# Mutational analysis of a minibinder against a Hyphomicrobiales multi-ubiquitin domain-containing protein

Target sequence: MAGTDLQFRPLTLTDPEPTGRQIIDAAGGRPPEEYAVLEWLADGSLERLRLDETTDLRKPGAERFIVAKSDREYRFEIDGKDQEWPEATITREVLLKLAGQDPTQFSVWQEFKNQPDKEVLAGHPANLAEKGVERFYTVMKHTTEGNHGSPSHS

Starting binder sequence: SPYIYLYFPGESLEELMEMLIDGADRQIVELGEEKKKKYEKLKKEYTELFKKEKDQKKKSEILNEFMIKLNEIVASQ

Backbone model:
């Protein structure tokens, strides 16, 4: 599964206050308008850095970024918290990272109104392009004895 | 020079290597002839290593080594 290991790679910039455009350019994204830059904040949330918006890399915790090819953002909820993602699909590993959960100890499930909830499995990204706001929740795997689809969620 | 840490969802290692080379090609133009010469040698070496390697874990290690050495060139005096 190409590109599925949530691995951050260091890149040196010469400007300590880069714009989103400068980050995309250094990352090799062309044209920059087809890419999104998201800052991954210390609290686990993502915040879009606009192409002409600057960030100050000298501040602690302001150095992790996602660069993704996208012309829109997809909204969803995980564990009751609103999130955005720049692609129509999202992996188990990213969902668990956004939820702040250890992927070796937690599962993540997609909630549906008219069908059973569906576990998001490794190698089987969830679809965010459906109508409405997609909802996900996490469950600790090794301590649950009941029905795998019945833990509390909000 | 500060580091940023990048994650590229949805990209294969091959696509990622191509993107990183394209970005580096543009960045190095602003850094002078000495750094450009070091970069071109690095690029040639690591492109060959990356292309020859078939194991995805080892390709990822080659890509990481390329980035580390690229960062050293960019950050040098």
């Amino acid at each position: 599964m190409a590109g599925t290991d949530l691995q951050f790679r260091p890149l040196t910039l010469t400007d300590p206050e880069p714009t989103g455009r400068q980050i995309i350019d250094a990352a090799g994204g062309r044209p920059p308008e087809e890419y999104a830059v998201l800052e991954w904040l210390a609290d686990g949330s993502l915040e879009r850095l606009r192409l002409d918006e600057t960030t100050d890399l000298r501040k602690p915790g302001a150095e992790r970024f996602i660069v993704a090819k996208s012309d829109r953002e997809y909204r969803f909820e995980i564990d009751g918290k609103d999130q955005e993602w720049p692609e129509a699909t999202i992996t188990r590993e990213v969902l668990l990272k956004l939820a702040g959960q250890d992927p070796t100890q937690f599962s993540v499930w997609q909630e549906f109104k008219n069908q059973p909830d569906k576990e998001v499995l490794a190698g089987h990204p969830a679809n965010l392009a459906e109508k409405g706001v997609e909802r996900f929740y996490t469950v600790m795997k090794h301590t649950t004895e009941g029905n795998h689809g019945s833990p509390s969620h909000s | 020079s500060p580091y940023i840490y990048l994650y590229f969802p949805g990209e294969s290692l091959e696509e990622l290597m191509e993107m990183l080379i394209d970005g580096a090609d543009r960045q190095i133009v602003e850094l002078g002839e000495e750094k450009k010469k070091k970069y071109e040698k690095l690029k040639k070496e690591y492109t060959e290593l990356f292309k020859k390697e078939k194991d995805q874990k080892k390709k990822s290690e080659i890509l990481n080594e390329f980035m580390i050495k690229l960062n050293e060139i960019v950050a040098s005096q």

The target comes from a multi-ubiquitin domain-containing protein of Hyphomicrobiales, and the binder is a 77-residue minibinder. The site lies between two target strands, one including Arg9 to Leu13 and the other Glu63 to Val67. The binder's first strand pairs with both through backbone hydrogen bonds. Its first helix reaches toward target Asp25 and Arg30, while its third runs alongside target Arg9, Leu11 and Thr12.

All structures and binding effects described here are computational predictions, not laboratory measurements. Each round mutates the baseline, meaning the best design so far, and is judged against it. Mutations always refer to the binder.

## Round 1: Asn71Trp

Binder Asn71, in the third helix, hydrogen-bonds to target Thr12 and the backbone of Pro10, and also touches Leu11. With Asn71Trp, computed binding goes down sharply, and the variant cannot be placed reliably on the target. A bulky indole probably cannot reproduce the bonds that a compact amide makes so close to the target backbone.

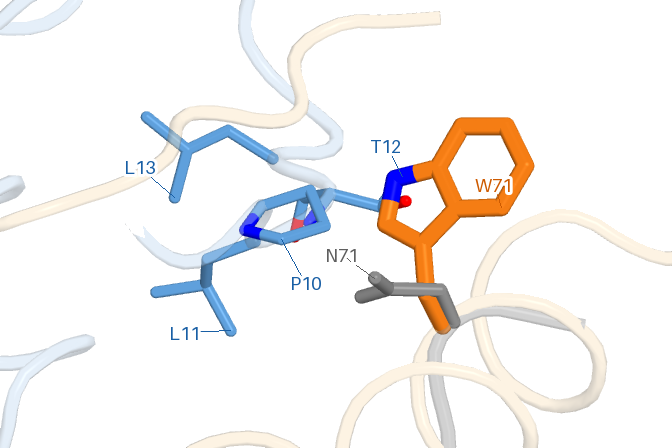
Asn71Trp overlaid on the baseline pose, with the old side chain gray, the new one orange and target Pro10 to Leu13 blue. In every panel, a dashed line is a polar contact in that particular model; the discussion ignores those that don't recur across predictions.

## Round 2: Tyr5Phe, Tyr7Ile and Met19Phe

On the binder strand, Tyr5 contacts target Phe8, Pro10, Glu63 and Arg64, and Tyr7 contacts target Leu6, Phe8 and Ile66. Met19, in the binder's first helix, meets target Gly28 and Tyr35. The triple mutant is far inferior by the score and has no dependable bound arrangement. Loss of the ring at position 7 may contribute, but the three effects cannot be separated.

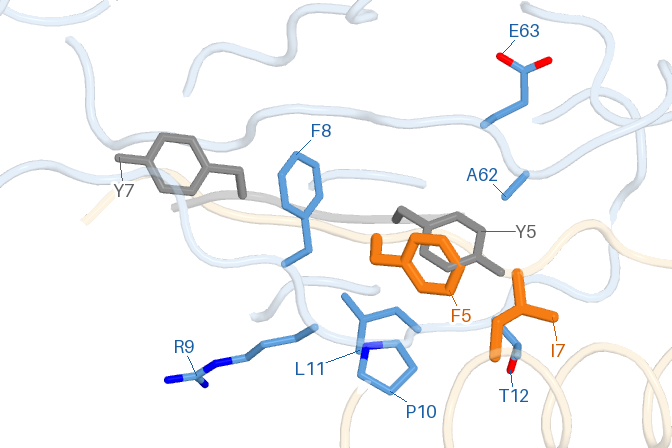
Tyr5Phe and Tyr7Ile, with target Phe8 to Thr12 and Glu63.

## Round 3: Ile4Phe, Met19Phe and Ile68Thr

Binder Ile4 points into a hydrophobic pocket formed by target Leu11, Leu13, Ile23, Leu57 and Phe65. Binder Met19 lies against target Gly28 and Tyr35, whereas binder Ile68 makes no persistent contact. The combination is predicted to be strongly deleterious, leaving the binder's placement uncertain. Crowding of the pocket by phenylalanine is one possible cause.

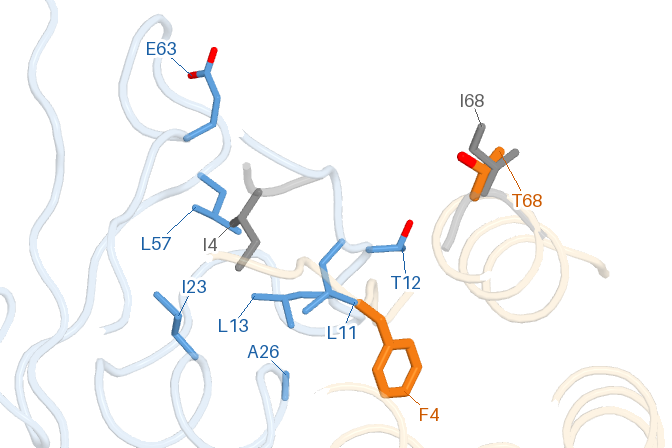
Ile4Phe and Ile68Thr overlaid on the baseline pose, with target Leu11, Leu13, Ile23 and Leu57.

## Round 4: Tyr7Gln

Binder Tyr7 pairs its backbone with target Phe65 and Val67 and rests against Leu6, Phe8 and Ile66. On its own, Tyr7Gln underperforms severely in silico, and no reliable complex emerges. Glutamine offers the same backbone groups, so the loss probably reflects a need for the broad aromatic surface against these nonpolar neighbors.

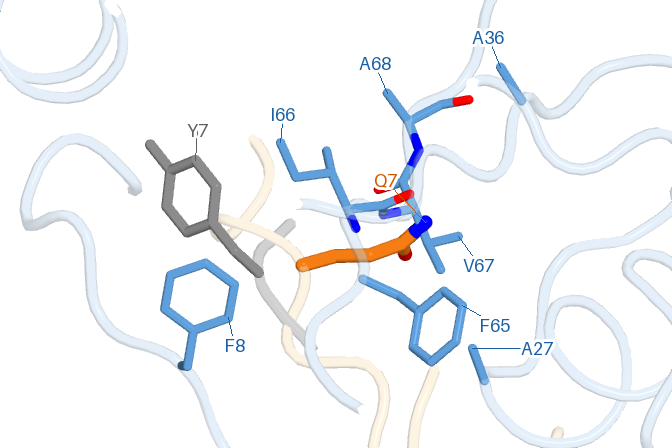
Tyr7Gln overlaid on the baseline pose, with target Phe8, Phe65, Ile66 and Val67.

## Round 5: Ile4Tyr

Besides occupying the hydrophobic pocket, binder Ile4 forms a backbone hydrogen bond with target Leu11. The predicted effect of Ile4Tyr is strongly negative, and the new contacts cannot be assigned. Tyrosine is likely too large for the pocket, and its hydroxyl would be costly to bury there.

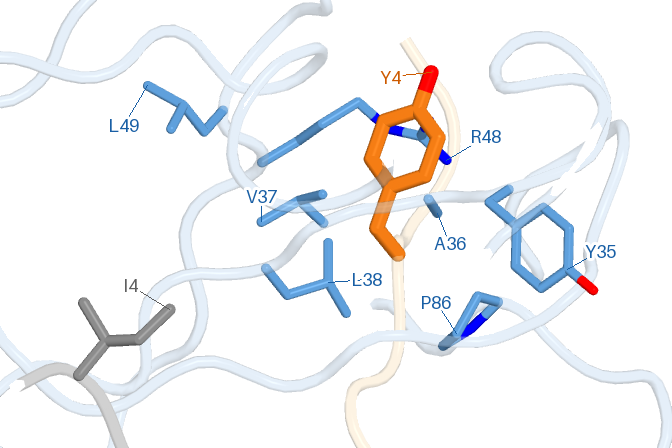
Ile4Tyr overlaid on the baseline pose, with target Tyr35 to Leu38, Arg48 and Leu49.

## Round 6: Pro2Arg, Tyr3Leu and Arg26Lys

Binder Pro2 pairs with the backbone of target Leu13 and touches Pro16 and Leu57, while binder Tyr3 leans on target Thr12. Binder Arg26 forms a salt bridge with target Asp25 but lies near the like charge of Arg30. Computed binding goes up substantially, and the triple mutant becomes the baseline.

Binder Arg2 retains the backbone bond and contacts target Leu57 and Arg58, and binder Leu3 still meets target Thr12. Binder Lys26 keeps both the salt bridge and the positive neighbor, but loses a bond to the backbone of target Asp25. Elsewhere, binder Ser1 and Leu6 gain contacts with target Thr14 and Phe65 respectively, and binder Tyr5 loses target Arg64. The strand may seat better without proline near its start, although no single mutation can be credited.

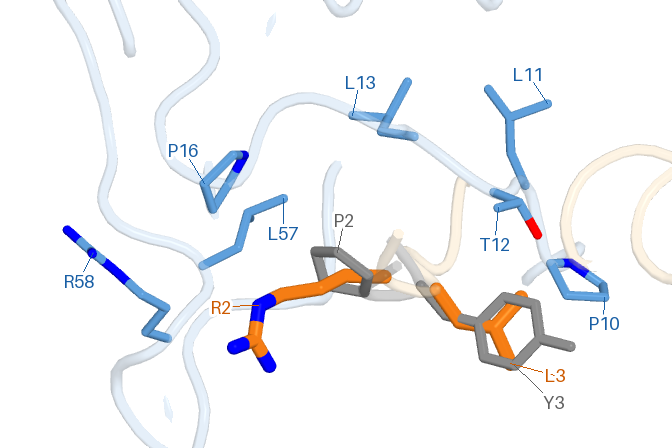
Pro2Arg and Tyr3Leu, with target Thr12, Leu13, Pro16, Leu57 and Arg58.

## Round 7: Gly23Ile

Gly23, in the binder's first helix, only grazes target Asp25 to Gly28 and Arg30. Gly23Ile is predicted to be highly deleterious, with no well-defined docking. The helix probably passes too close to the target here to accommodate a branched side chain.

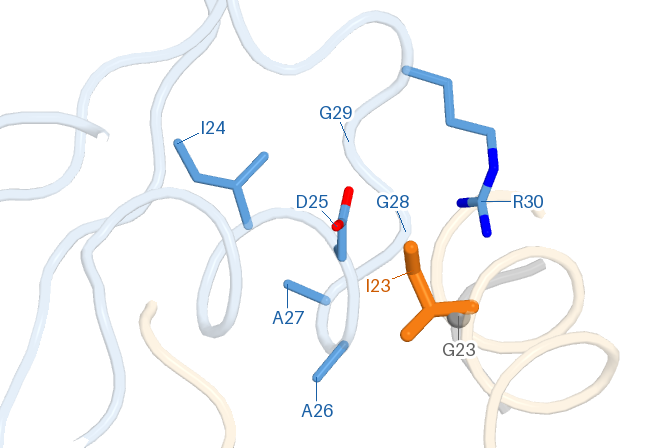
Gly23Ile overlaid on the baseline pose, with target Ile24 to Arg30.

## Round 8: Arg2Lys, Ile4Leu and Tyr5Phe

Along the binder strand, Arg2 contacts target Leu57 and Arg58, Ile4 fills the pocket, and Tyr5 touches target Phe8, Pro10 and Glu63. Although each mutation is conservative, the variant is far inferior by the score and its position is unresolved. The pocket may be sensitive to branching as well as size, but either of the other mutations could be responsible.

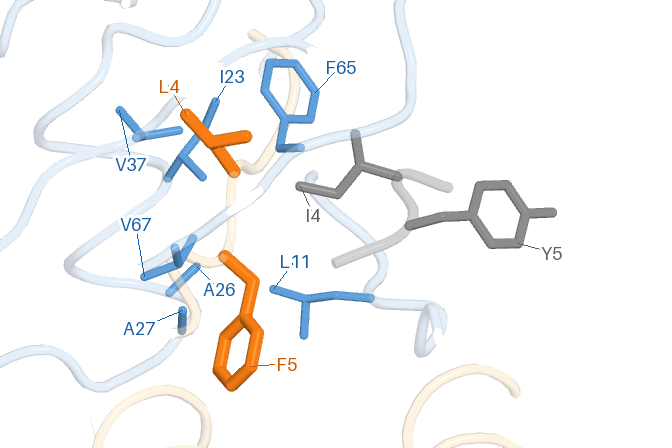
Ile4Leu and Tyr5Phe overlaid on the baseline pose, with target Leu11, Ile23 and Phe65.

## Round 9: Tyr5Phe, Tyr7Glu and Glu11Ala

Binder Tyr5 and Tyr7 both contact target Phe8, and in this baseline the latter also reaches target Val94. Glu11, in a binder loop, has no lasting partner on the target. Computed binding goes down steeply, and no trustworthy interface remains. A carboxylate on the nonpolar patch at position 7 is a likely cause, in keeping with round 4.

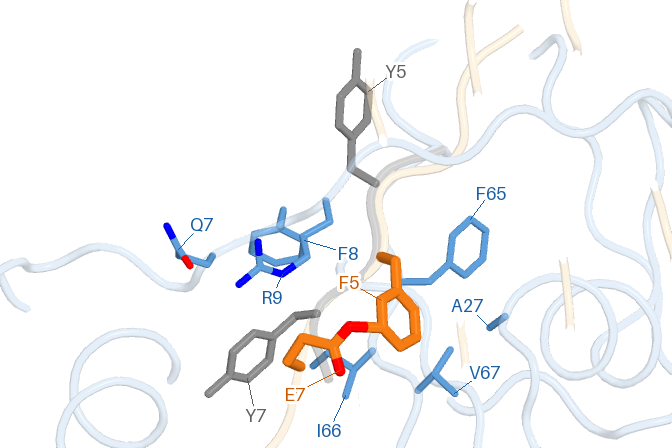
Tyr7Glu and Tyr5Phe overlaid on the baseline pose, with target Phe8, Phe65 and Ile66.

## Round 10: Ile4Tyr and Pro9Trp

Binder Ile4 sits in the pocket, and binder Pro9, just beyond the strand, contacts target Ile66, Ala68, Trp85 and Glu87. The pair underperforms greatly in silico, with no credible bound geometry. Ile4Tyr has a large effect alone, so the result says little about position 9.

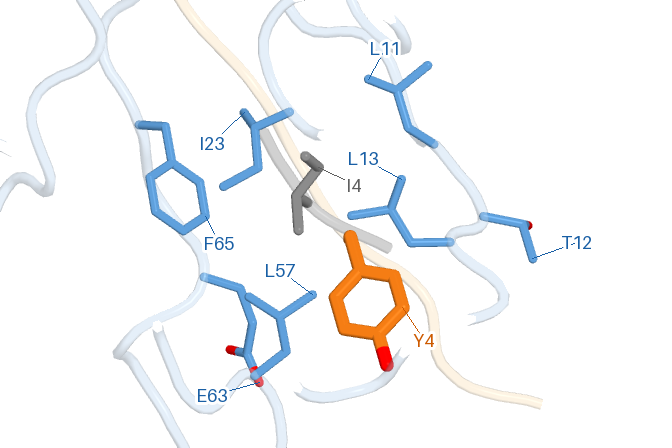
Ile4Tyr, with target Leu11, Leu13, Ile23, Leu57 and Phe65.

## Round 11: Leu16Trp and Asn64Gln

Binder Leu16 lies against target Arg9, and binder Asn64 brushes target Arg9 and Pro10. The predicted effect is strongly negative, and the complex is poorly defined. Both replacements are larger and may crowd target Arg9, which the two helices approach together.

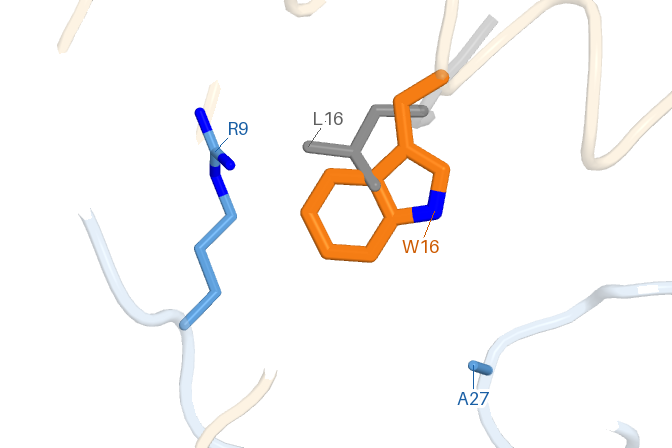
Leu16Trp, with target Arg9 and Ala27.

## Round 12: Leu13Val

Binder Leu13, in the first helix, makes only glancing contact with target Arg9. Leu13Val is predicted to be neutral and is not carried forward. Valine has no consistent target contact, and the hydrogen bond from binder Ser60 to target Arg9 disappears. Position 13 appears peripheral, and that bond seems dispensable.

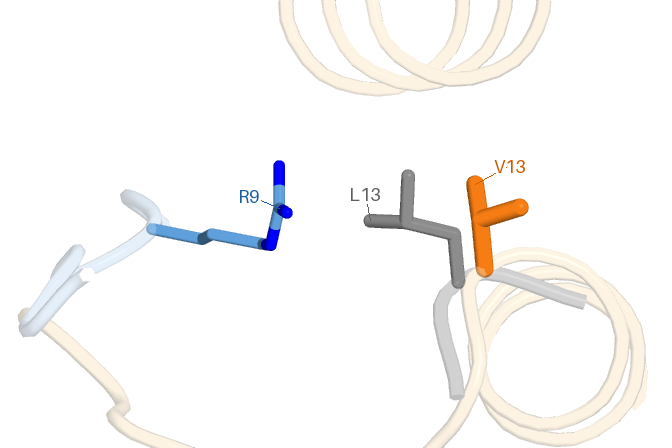
Leu13Val, with target Arg9.

## Round 13: Leu6Arg

Binder Leu6 pairs with the backbone of target Arg9 and contacts Leu11 and Phe65. Leu6Arg is far inferior by the score and yields no reliable placement. Arginine would bring a charge into a hydrophobic part of the interface, near the already positive target Arg9, which plausibly explains the loss.

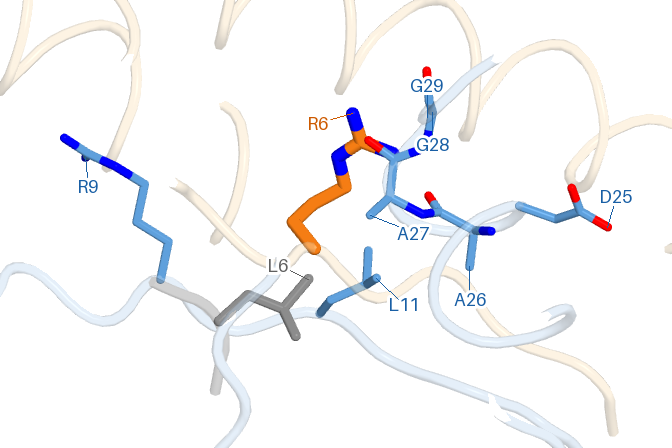
Leu6Arg overlaid on the baseline pose, with target Arg9, Leu11 and Ala27.

## Round 14: Leu70Tyr

Leu70, in the binder's third helix, makes no sustained contact with the target. Leu70Tyr outperforms the baseline in silico and is carried forward. The tyrosine reaches target Leu11, while binder Met67 loses its contacts with target Arg9 and Leu11, and binder Ser60 its bond to that arginine. The longer aromatic side chain may cover target Leu11 well enough to outweigh these losses.

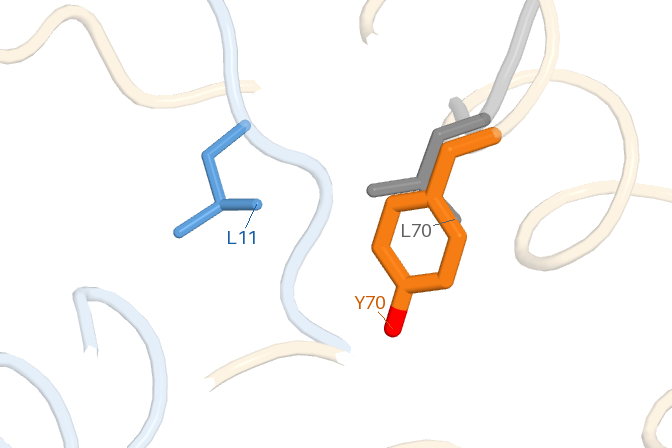
Leu70Tyr, with target Leu11.

## Round 15: Ile4Phe, Tyr7Lys and Met19Ala

Binder Ile4 occupies the pocket, Tyr7 covers target Leu6, Phe8 and Ile66, and binder Met19 touches target Tyr35. Together the mutations are predicted to be severely deleterious, and the binding mode is uncertain. The two strand changes are the likelier causes, given the single mutants of rounds 4 and 5.

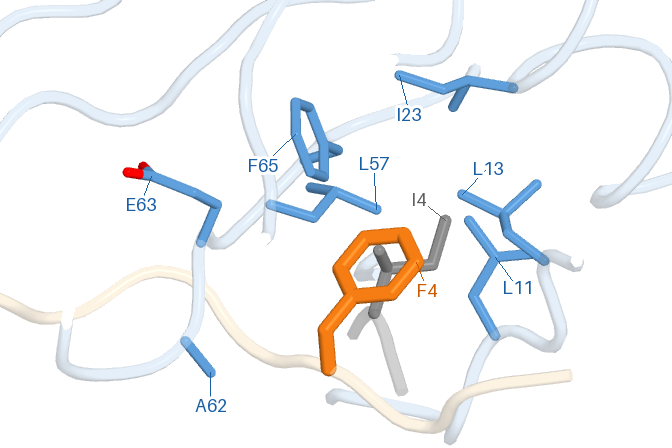
Ile4Phe, with target Leu11, Leu13, Ile23, Leu57 and Phe65.

## Round 16: Ile4Val, Tyr7Met and Tyr70His

Binder Ile4 and Tyr70 both contact target Leu11, while binder Tyr7 lies on the patch around target Phe8. Computed binding goes down markedly, leaving no dependable contacts to examine. Each replacement is smaller than the residue it displaces, so reduced nonpolar contact is a reasonable explanation, though it cannot be apportioned.

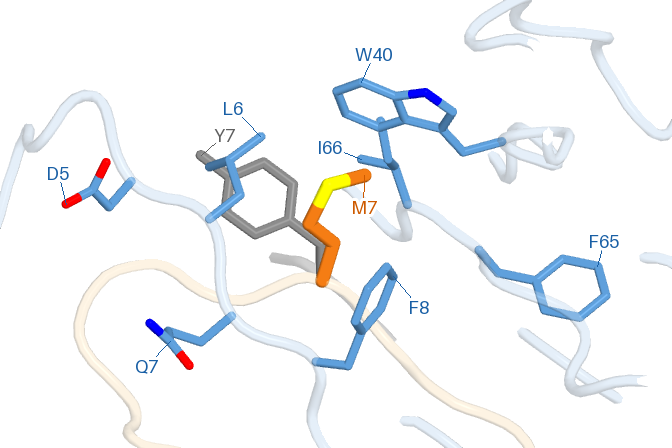
Tyr7Met, with target Leu6, Phe8, Phe65 and Ile66.

## Round 17: Leu16Glu and Met19Ser

In the binder's first helix, Leu16 rests against target Arg9, and Met19 against target Tyr35. The predicted effect is positive, and both mutations enter the baseline.

Binder Glu16 forms a salt bridge with target Arg9, whereas binder Ser19 only skims target Ala27 and Gly28. The arginine also gains a contact with binder Leu20 and hydrogen bonds with binder Ser60. Binder Ser1 and Leu6 lose their respective contacts with target Thr14 and Phe65. Charge pairing is the most evident explanation for the gain, but the smaller residue at position 19 may also contribute.

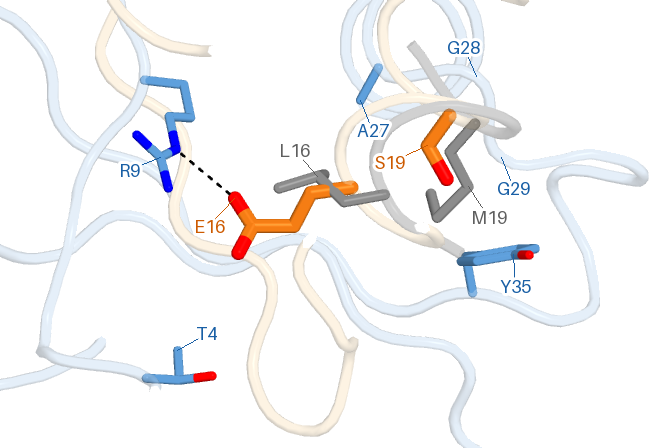
Met19Ser and Leu16Glu, with target Arg9, Ala27, Gly28 and Tyr35.

## Round 18: Tyr7Glu and Leu63Phe

Binder Tyr7 contacts target Leu6, Phe8, Ile66 and Val94, and binder Leu63 flanks target Arg9. The variant underperforms by a wide margin in silico and lacks a well-supported pose. Glutamate again seems ill suited to the nonpolar patch, which leaves the effect of Leu63Phe unknown.

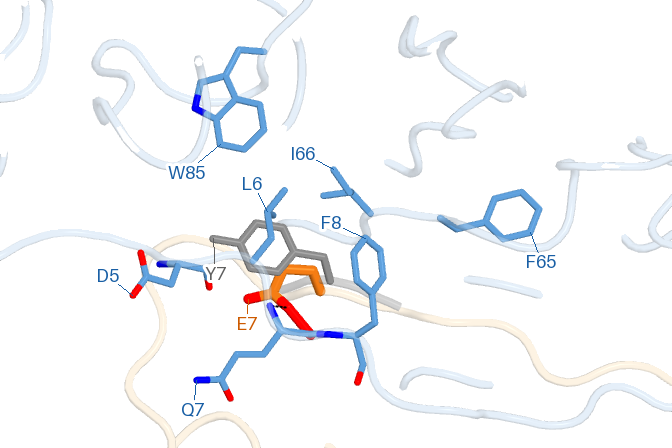
Tyr7Glu, with target Asp5, Leu6, Phe8 and Ile66.

## Round 19: Tyr7Ser, Gly10Lys and Met67Arg

Binder Tyr7 covers the same patch, Gly10 lightly touches target Glu87, and binder Met67 contacts target Pro10 and Leu11. The predicted effect is strongly negative, with no convincing bound structure. Serine removes the aromatic surface and arginine puts a charge beside nonpolar residues. Either could be costly, as could the loss of a flexible loop glycine.

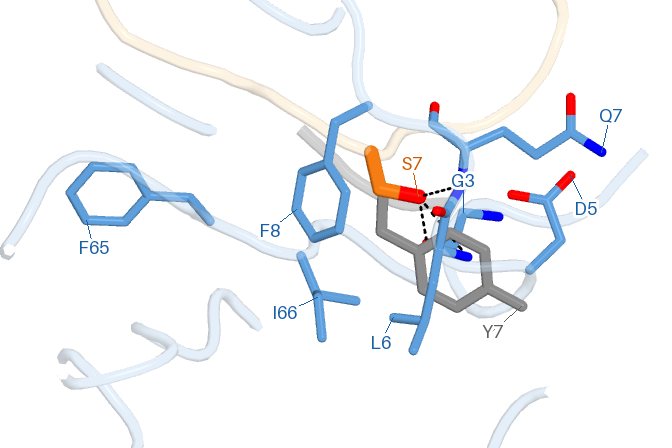
Tyr7Ser, with target Leu6, Phe8, Phe65 and Ile66.

## The best design and the preferences of the site

The best design is the baseline established in round 17. It carries Pro2Arg, Tyr3Leu, Leu16Glu, Met19Ser, Arg26Lys and Leu70Tyr. It is far superior to the starting binder by the score, and its interface is predicted with confidence.

Final binder sequence: SRLIYLYFPGESLEEEMESLIDGADKQIVELGEEKKKKYEKLKKEYTELFKKEKDQKKKSEILNEFMIKYNEIVASQ

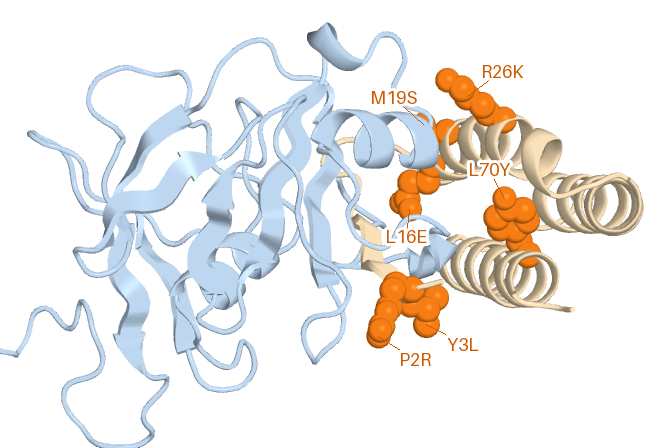
The final complex, with the target pale blue, the binder pale orange and side chains that differ from the start shown as orange spheres.

The predictions favor a binder strand that pairs with both target strands and presents closely fitting side chains. Isoleucine at position 4 suits the pocket around target Leu11, Leu13, Leu57 and Phe65, and leucine at position 6 suits the adjacent nonpolar surface. Tyrosine at position 7 covers target Leu6, Phe8 and Ile66. A single mutation at each of these positions causes a large computed loss. Binder Tyr5 and Pro9 also make extensive contacts, but neither is varied alone.

Around the strand, the predictions favor a compact hydrogen-bonding residue, asparagine, at position 71 beside target Thr12, and tyrosine at position 70 against target Leu11. An acidic residue at position 16, facing target Arg9, is favored together with serine at 19. Binder Arg2, Leu3 and Lys26 are likewise supported as a set, with the lysine preserving the salt bridge to target Asp25.

The changes to avoid, by the same predictions, are added bulk at binder positions 4, 23 and 71, a positive charge at position 6, and loss of the aromatic ring at position 7.